# Designing a minibinder for an AbiEii/AbiGii nucleotidyl transferase

The target is a nucleotidyl transferase of the AbiEii/AbiGii toxin family from the Terrabacteria group, or possibly one domain of it. Its binding site combines an exposed strand edge, a neighbouring loop and a patch of charged residues.

Target sequence: MFVNSDFSDLLRLFNANQVKYLVIGGYALIQYAEPRYTTDLDLWINADASNAQAVYRALREFGAPLADLTAADFAQEGYFYQMGVPPVRVDILMDIPGAIFAEAWPRRMEVDFDGLLAPFIARQDLIAAKRAAGRPQDLL

Starting 71-residue binder: RRRYETLEEYEEDARYYFRRGNVAIVAFEEDGELAAVVLILDPDTGELLALLYRKLPDEDDLFAYVDEIFR

Backbone model:
């Protein structure tokens, strides 16, 4: 799996701050369905207040462009945050179609992502979310 | 619909546009609601660095949100 070092640096900070997140989208697809060389990093976070604080802290430590945004913006279902430009883009999603983070979290698969362990959405949950969205691109 | 890549693309579709310094807020109609996007720009180059997307029920909520972000 070919990974930009900025992605592994971000996930290392998420892990260090004990962020609850699931890798979804293209990298999850690589794990279960289609080999690829690179893709954007798509992360589904648990959008509760304590996890939003951990996400915001990790993003500040990373040097992410946050301007006047606050941790509360990461606790709002229906929001998403994007930084970077293709092919080095990160999407942080506070929810995804047809899926509940608390239900998907216990089924997570810990995967070696460029030399660190990162939690990935389970294959069954990825399939269920794609069905609810009706289009593969809705998860990307 | 996929979000755009540049401030100019967001501006062309925007029903509302607000700006203070390196932060812009654009809004468009989506399914009877407003999609509001906070655009975070490079203060030196004006390039789009990051964004936050949300939905709002109407213009009153949009104007309140703009006031909150730009306070």
């Amino acid at each position: 799996m070919f990974v930009n070092s900025d992605f592994s640096d971000l996930l290392r900070l998420f892990n260090a701050n004990q962020v609850k997140y699931l890798v979804i989208g293209g990298y999850a697809l690589i794990q279960y369905a289609e080999p690829r060389y690179t893709t954007d990093l798509d992360l589904w976070i648990n959008a509760d207040a304590s996890n939003a604080q951990a996400v915001y802290r990790a993003l500040r430590e990373f040097g992410a462009p946050l301007a006047d945004l606050t941790a509360a913006d990461f606790a709002q279902e229906g929001y998403f945050y994007q930084m970077g430009v293709p092919p080095v883009r990160v999407d942080i999603l506070m929810d995804i179609p047809g899926a509940i983070f608390a239900e998907a979290w216990p089924r997570r698969m810990e995967v070696d992502f460029d030399g660190l362990l990162a939690p990935f959405i389970a294959r069954q949950d990825l399939i269920a979310a794609k069905r609810a969205a009706g289009r593969p691109q809705d998860l990307l | 619909r996929r979000r755009y890549e540049t401030l100019e693309e967001y501006e062309e579709d925007a029903r509302y546009y607000f700006r203070r310094g390196n932060v812009a807020i654009v809004a468009f109609e989506e399914d009877g609601e407003l999609a509001a996007v906070v655009l975070i720009l490079d203060p030196d180059t004006g390039e789009l660095l990051a964004l936050l997307y949300r939905k709002l029920p109407d213009e009153d909520d949009l104007f309140a949100y703009v006031d909150e972000i730009f306070r």

The binder's fourth strand pairs with the target through backbone hydrogen bonds to Phe80, Gln82 and Gly84. Nearby, the binder meets the target loop from Pro65 to Leu69, and its N-terminus reaches the target's Arg89 and Asp91.

Every structure and every effect on binding described here comes from computation, not experiment. Each round edits the binder and compares it with the current lead, the best design so far.

## The paired strand and its neighbours

Round 1 tries Ala50Arg/Tyr53Phe, and predicted binding is sharply reduced. In the starting design, Ala50 nestles against the target's Pro65, Tyr81 and Met83, while Tyr53 lies on target Phe80 and hydrogen-bonds to its backbone. The variant cannot be placed reliably. A long, charged arginine seems ill suited to alanine's nonpolar niche, though the edits are not tested apart.

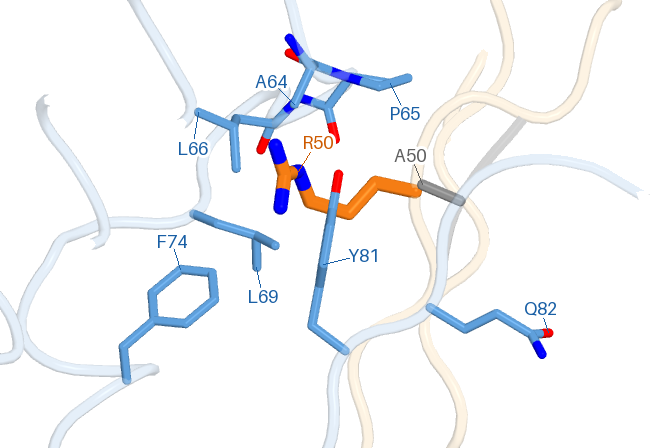
Ala50Arg overlaid on the earlier pose near target Pro65 and Tyr81, with the old side chain gray, the new one orange and target residues blue. These views use one predicted model apiece and draw its polar contacts as dashes; the text counts only contacts that most of the models share.

With Ile40Met/Leu49Met in round 2, predicted binding is again greatly reduced. Ile40, on the binder's third strand, rests against the target's Pro65, Leu66, Ala67 and Leu69. Leu49 also touches Pro65 and pairs with the Gly84 backbone. The methionines keep both positions hydrophobic, yet no convincing complex forms, suggesting that branched shape matters at one or both.

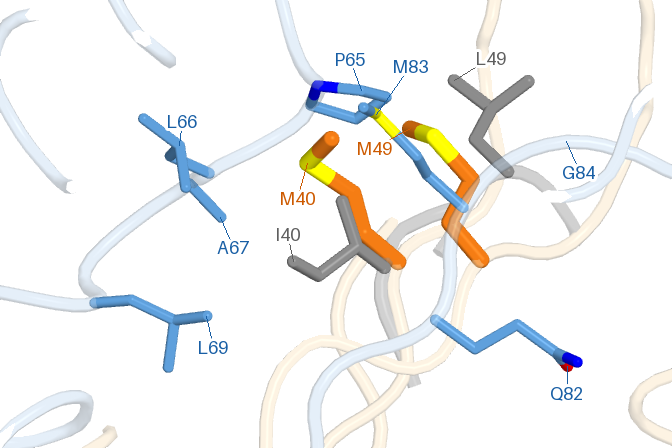
Ile40Met/Leu49Met overlaid on the earlier pose, with target Pro65, Leu69 and Gly84.

Round 3 brings Arg2Ala/Tyr53Thr and leaves predicted binding essentially unchanged. Threonine keeps both the backbone bond and the packing with target Phe80, so a ring appears optional here. Arg2 has no stable contact in the starting design, and alanine only grazes target Phe80 and Gln82. Binder Arg3 loses its salt bridge to target Asp91 but also escapes the like charge of Arg89, changes that may offset each other.

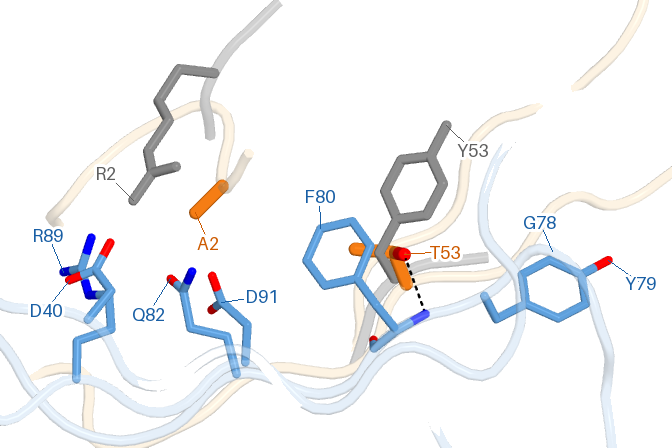
Arg2Ala/Tyr53Thr, with target Phe80, Gln82, Arg89 and Asp91.

Ala50Met/Leu52Arg follows in round 4, and predicted binding is heavily reduced. Leu52 normally sits among the target's Leu69, Asp73, Tyr79 and Tyr81. Arginine might in principle reach the aspartate, but the model finds no dependable pose. Charge among these mostly hydrophobic neighbours, extra bulk at binder position 50, or both could be responsible.

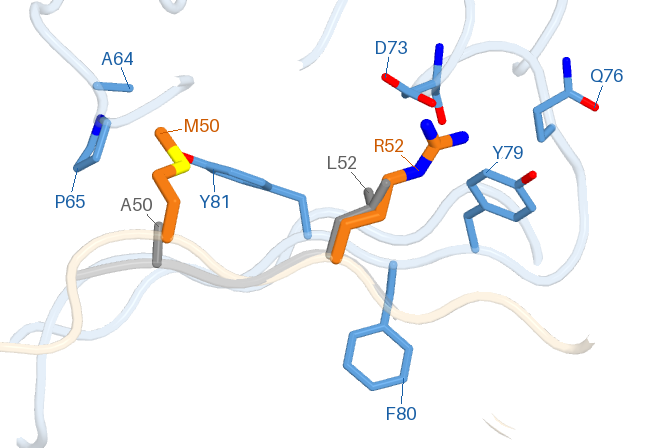
Ala50Met/Leu52Arg overlaid on the earlier pose, with target Pro65, Asp73, Tyr79 and Tyr81.

In round 5, Ile40Tyr/Leu51Val leaves predicted binding much reduced. Leu51 lies across target Phe80 and Gln82 and bonds to the Gln82 backbone. Valine suits strands but has less reach, while tyrosine brings a large ring to the loop that Ile40 fits against. With the variant's placement uncertain, either mismatch is plausible.

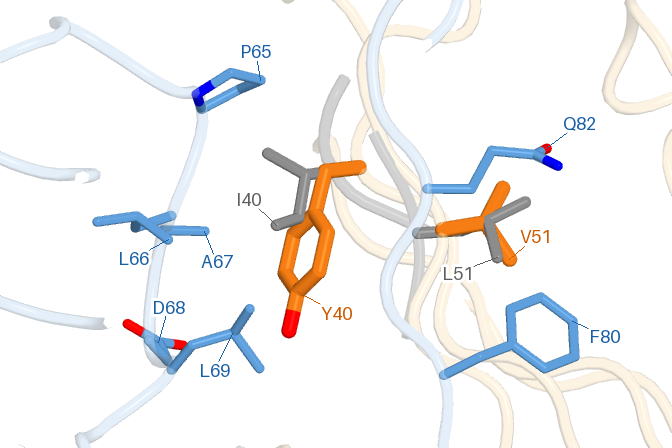
Ile40Tyr/Leu51Val, with target Pro65, Leu69, Phe80 and Gln82.

Round 6 tests Ile40Lys/Leu52Val, and predicted binding is reduced by a wide margin. Both original side chains touch target Leu69. Lysine introduces charge to this nonpolar surface and valine shortens the contact beside it, which may explain why no clear binding mode emerges. The starting design remains the current lead.

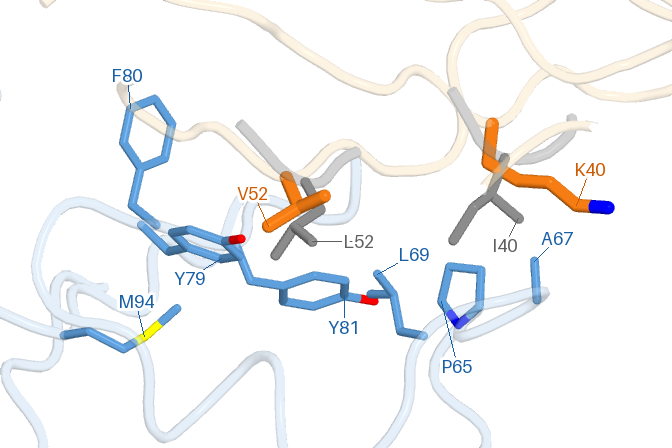
Ile40Lys/Leu52Val, with target Pro65, Leu69, Tyr79 and Tyr81.

## The strand's ends and the surrounding surface

Round 7 introduces Arg19Phe/Lys55Pro, and predicted binding is improved. Binder position 19 makes no lasting target contact with either residue. Lys55 makes none either, but proline settles against the target's Gly78 and Tyr79. Its compact, rigid ring plausibly extends the packing along the strand, although Phe19 could contribute indirectly. Both edits enter the current lead.

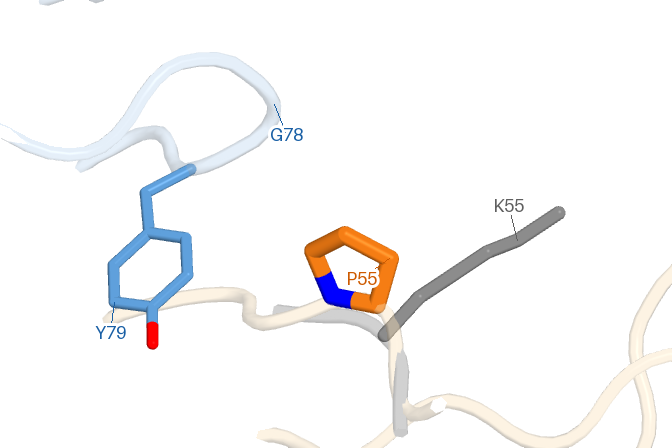
Lys55Pro beside target Gly78 and Tyr79.

After Ile25Val/Glu68Arg in round 8, predicted binding is about unchanged. Binder position 25 stays out of the interface. On the binder's second helix, Arg68 forms a salt bridge with target Asp73, where glutamate had no stable partner. Exposed salt bridges often add little because water competes for both charges. Neither edit is kept.

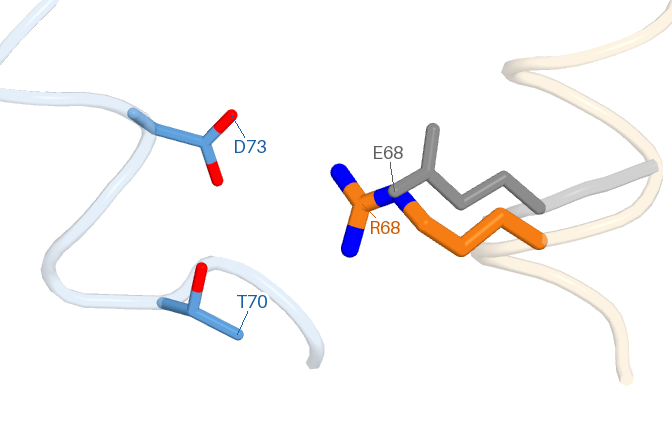
Glu68Arg near target Thr70 and Asp73.

Round 9 pairs Arg3Ser/Ala50Pro, and predicted binding is severely reduced. In the current lead, Arg3 forms salt bridges with the target's Asp40, Asp42 and Asp91, despite lying near Arg89. Serine cannot supply that charge. Proline, meanwhile, lacks a backbone NH and may distort the middle of the pairing strand. The variant has no trustworthy pose to distinguish these explanations.

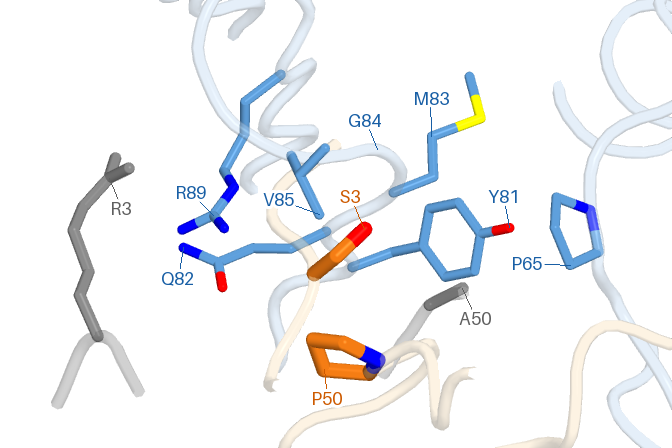
Arg3Ser/Ala50Pro overlaid on the earlier pose, with target Pro65, Tyr81, Met83 and Arg89.

With Asp13Ala/Leu48Ile in round 10, predicted binding is improved. Binder position 13 makes no steady contact before or after, and isoleucine merely brushes target Val85, as leucine does. Elsewhere, binder Arg2 now lies against target Arg89, adding packing but bringing like charges together. These contacts do not clearly explain the gain. Both edits are carried forward.

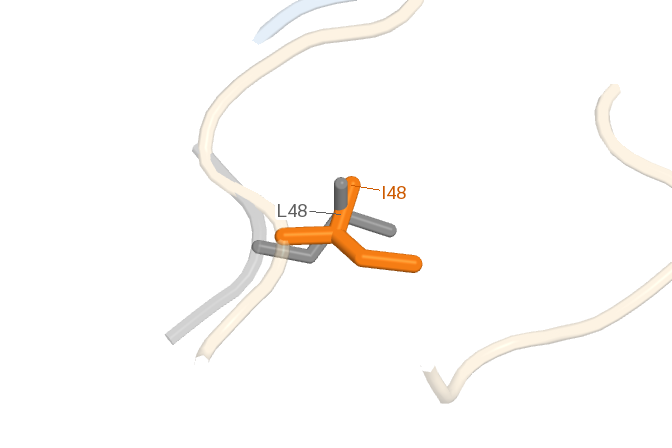
Leu48Ile, with no target residue close enough to be drawn.

## The N-terminus and the Phe80 side

Round 11 tries Arg2Trp/Ile48Met, and predicted binding is reduced. In the current lead, Arg2 hydrogen-bonds to target Gln82 and rests on Gln82 and Arg89. Tryptophan lies against target Phe80 and Asp91 instead, giving up the hydrogen bond, while Met48 loses the faint touch on Val85. The new aromatic packing apparently does not make up for these losses.

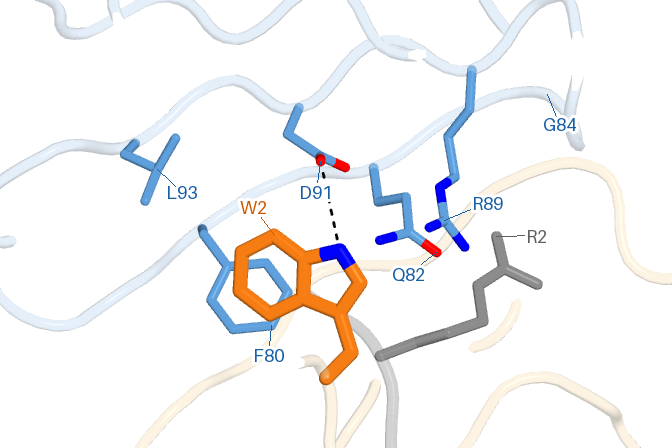
Arg2Trp among target Phe80, Gln82, Arg89 and Asp91.

For Glu5Met/Leu51Asp in round 12, predicted binding is strongly reduced. Methionine gives up Glu5's salt bridge with target Arg89, and binder Arg2 also leaves that residue. Asp51 retains the backbone bond to target Gln82 but loses leucine's packing on Phe80 and Gln82. Backbone pairing alone seems insufficient when the surrounding side-chain contacts go.

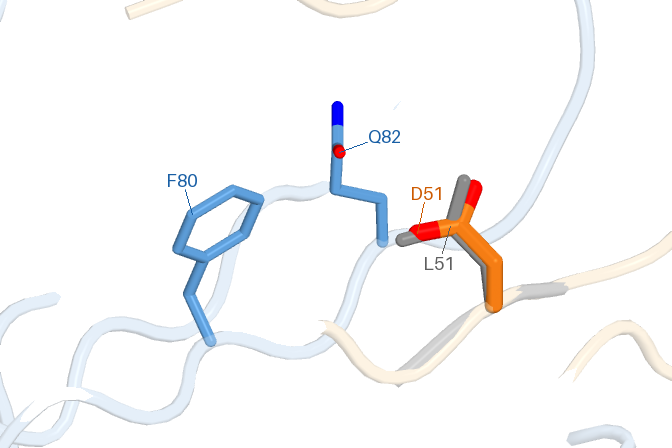
Leu51Asp beside target Phe80 and Gln82.

Round 13 applies Tyr53Phe/Pro55Lys, and predicted binding is reduced. Phe53 preserves tyrosine's contacts with target Phe80, whereas the restored lysine only skims Gly78 and Tyr79. Together with round 7, this points to proline's packing as useful, though neither round changes position 55 alone.

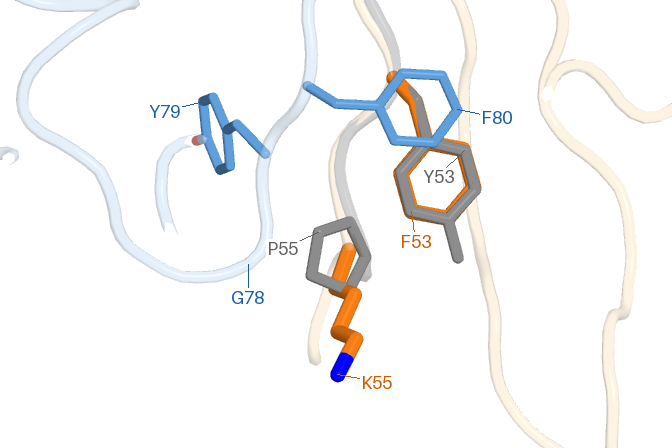
Tyr53Phe/Pro55Lys, with target Gly78, Tyr79 and Phe80.

## The binder's second helix

Tyr16Glu/Glu68Arg, in round 14, leaves predicted binding roughly unchanged. Neither residue at binder position 16 engages the target. Arg68 again forms a salt bridge with target Asp73 and now hydrogen-bonds to Thr70 too. Once more, added polar contacts bring no net advantage, and the current lead stands.

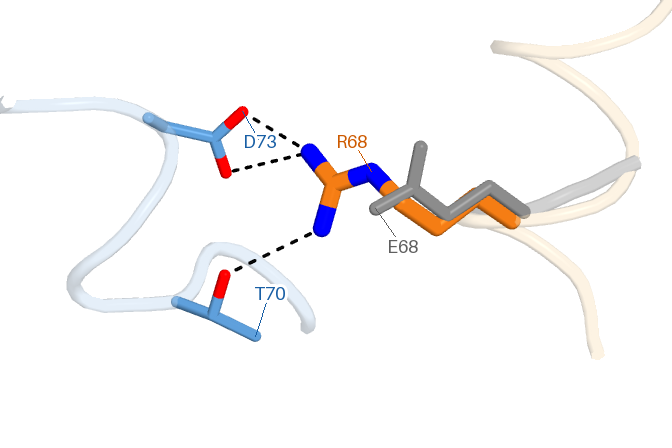
Glu68Arg with target Thr70 and Asp73.

Round 15 combines Pro57Glu/Glu68Arg, and predicted binding is improved. Neither binder position holds a persistent target contact before or after, so the contacts offer no explanation. The neutral results with Arg68 in rounds 8 and 14 hint that the loop edit at position 57 matters, alone or in combination. Both edits join the current lead.

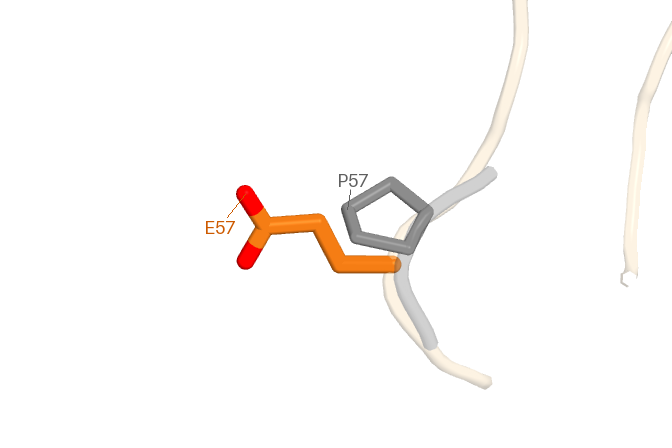
Pro57Glu, with no target residue near enough to be shown.

## The charged patch and the Pro65 loop

In round 16, Arg1Tyr/Arg2His leaves predicted binding reduced. In the current lead, Arg1 forms salt bridges with target Asp42 and Asp91 and lies against Phe80 and Leu93. Tyrosine keeps only the Phe80 contact, and His2 loses Arg2's hold on target Gln82 and Arg89. Binder Arg3 moves in beside those two residues, while binder Val38 loses target Leu69. The acidic patch appears to prefer a long, positive side chain.

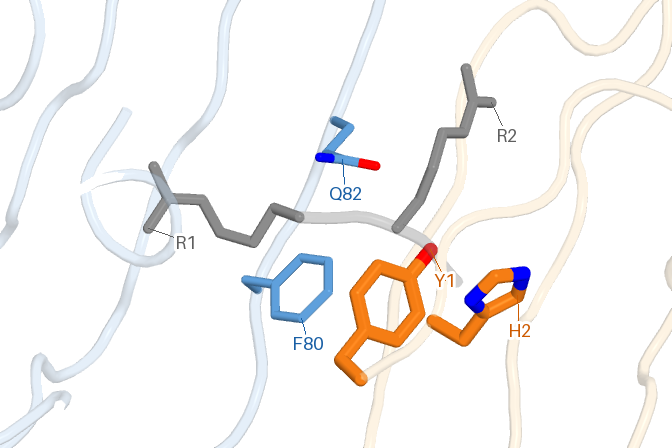
Arg1Tyr/Arg2His near target Phe80 and Gln82, with the old binder overlaid on the new pose.

Round 17 tests Ile40Leu/Ala50Gln, and predicted binding is greatly reduced. Leu40 keeps target Pro65 but loses Leu66 and Ala67. Gln50 hydrogen-bonds to target Tyr81 and the Leu66 backbone, yet no longer touches Met83. Binder Glu47 gains target Val85, but binder Arg2, Val38 and Leu49 all lose packing. The larger residue at position 50 may wedge the surfaces apart, although the change at position 40 could share the blame.

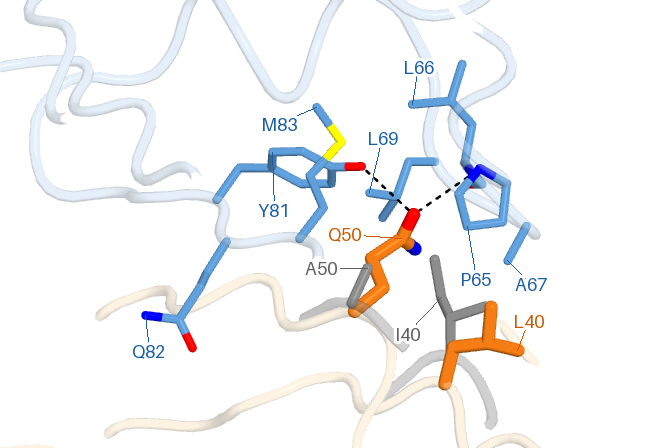
Ile40Leu/Ala50Gln, with target Pro65, Leu66, Tyr81 and Met83.

With Arg2Gln/Leu51Phe in round 18, predicted binding is reduced. Gln2 replaces the like-charge encounter with a hydrogen bond to target Arg89, but gives up arginine's packing and its bond to Gln82. Phe51 keeps the same target partners as leucine, Phe80 and Gln82. The visible losses are at position 2, though a poorer fit of the ring cannot be excluded.

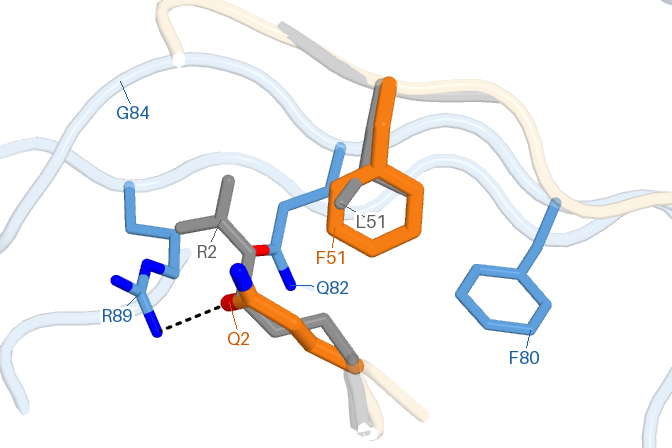
Arg2Gln/Leu51Phe, with target Phe80, Gln82 and Arg89.

## What the target wants

The best design is the one from round 15, carrying Asp13Ala/Arg19Phe/Leu48Ile/Lys55Pro/Pro57Glu/Glu68Arg. Its predicted binding is greatly improved over the start, and its interface is modelled with confidence.

Final sequence: RRRYETLEEYEEAARYYFFRGNVAIVAFEEDGELAAVVLILDPDTGEILALLYRPLEDEDDLFAYVDRIFR

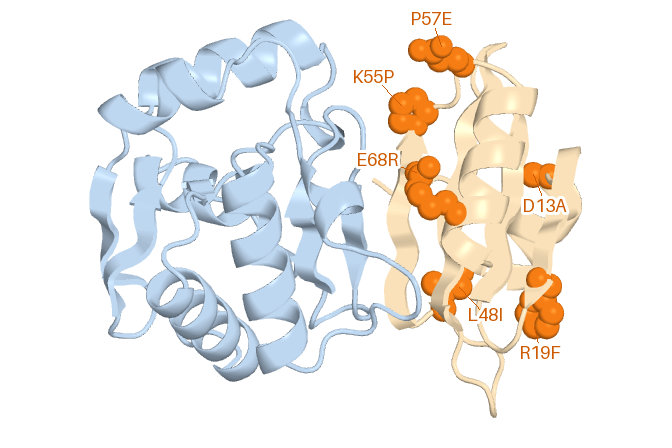
The final complex, with the target pale blue, the binder pale orange and side chains that differ from the start as orange spheres.

The predictions favor a binder strand paired with the backbone of target Phe80, Gln82 and Gly84 and lined with closely fitting nonpolar side chains. That means leucines at binder positions 49, 51 and 52, a small alanine at 50, and Ile40 against the target's Pro65 loop. Position 53 appears more tolerant, accepting threonine, and Pro55 is favored beside target Gly78 and Tyr79.

At the N-terminus, the models favor an arginine reaching target Asp42 and Asp91, and Glu5 opposite Arg89. Arg2 seems worth keeping once it engages target Gln82. Around the rim of the final complex, binder Arg20 pairs with target Asp68, and binder Arg54 and Tyr65 hydrogen-bond to target Tyr79 and Asp73 respectively, though no round tests these positions.

Because the edits come in pairs, single-residue lessons remain inferences. Still, the predictions argue against replacing Ile40, enlarging Ala50, putting proline mid-strand or placing charge in the hydrophobic contacts. They give little reason to chase exposed salt bridges, and none to trade close packing for extra hydrogen bonds.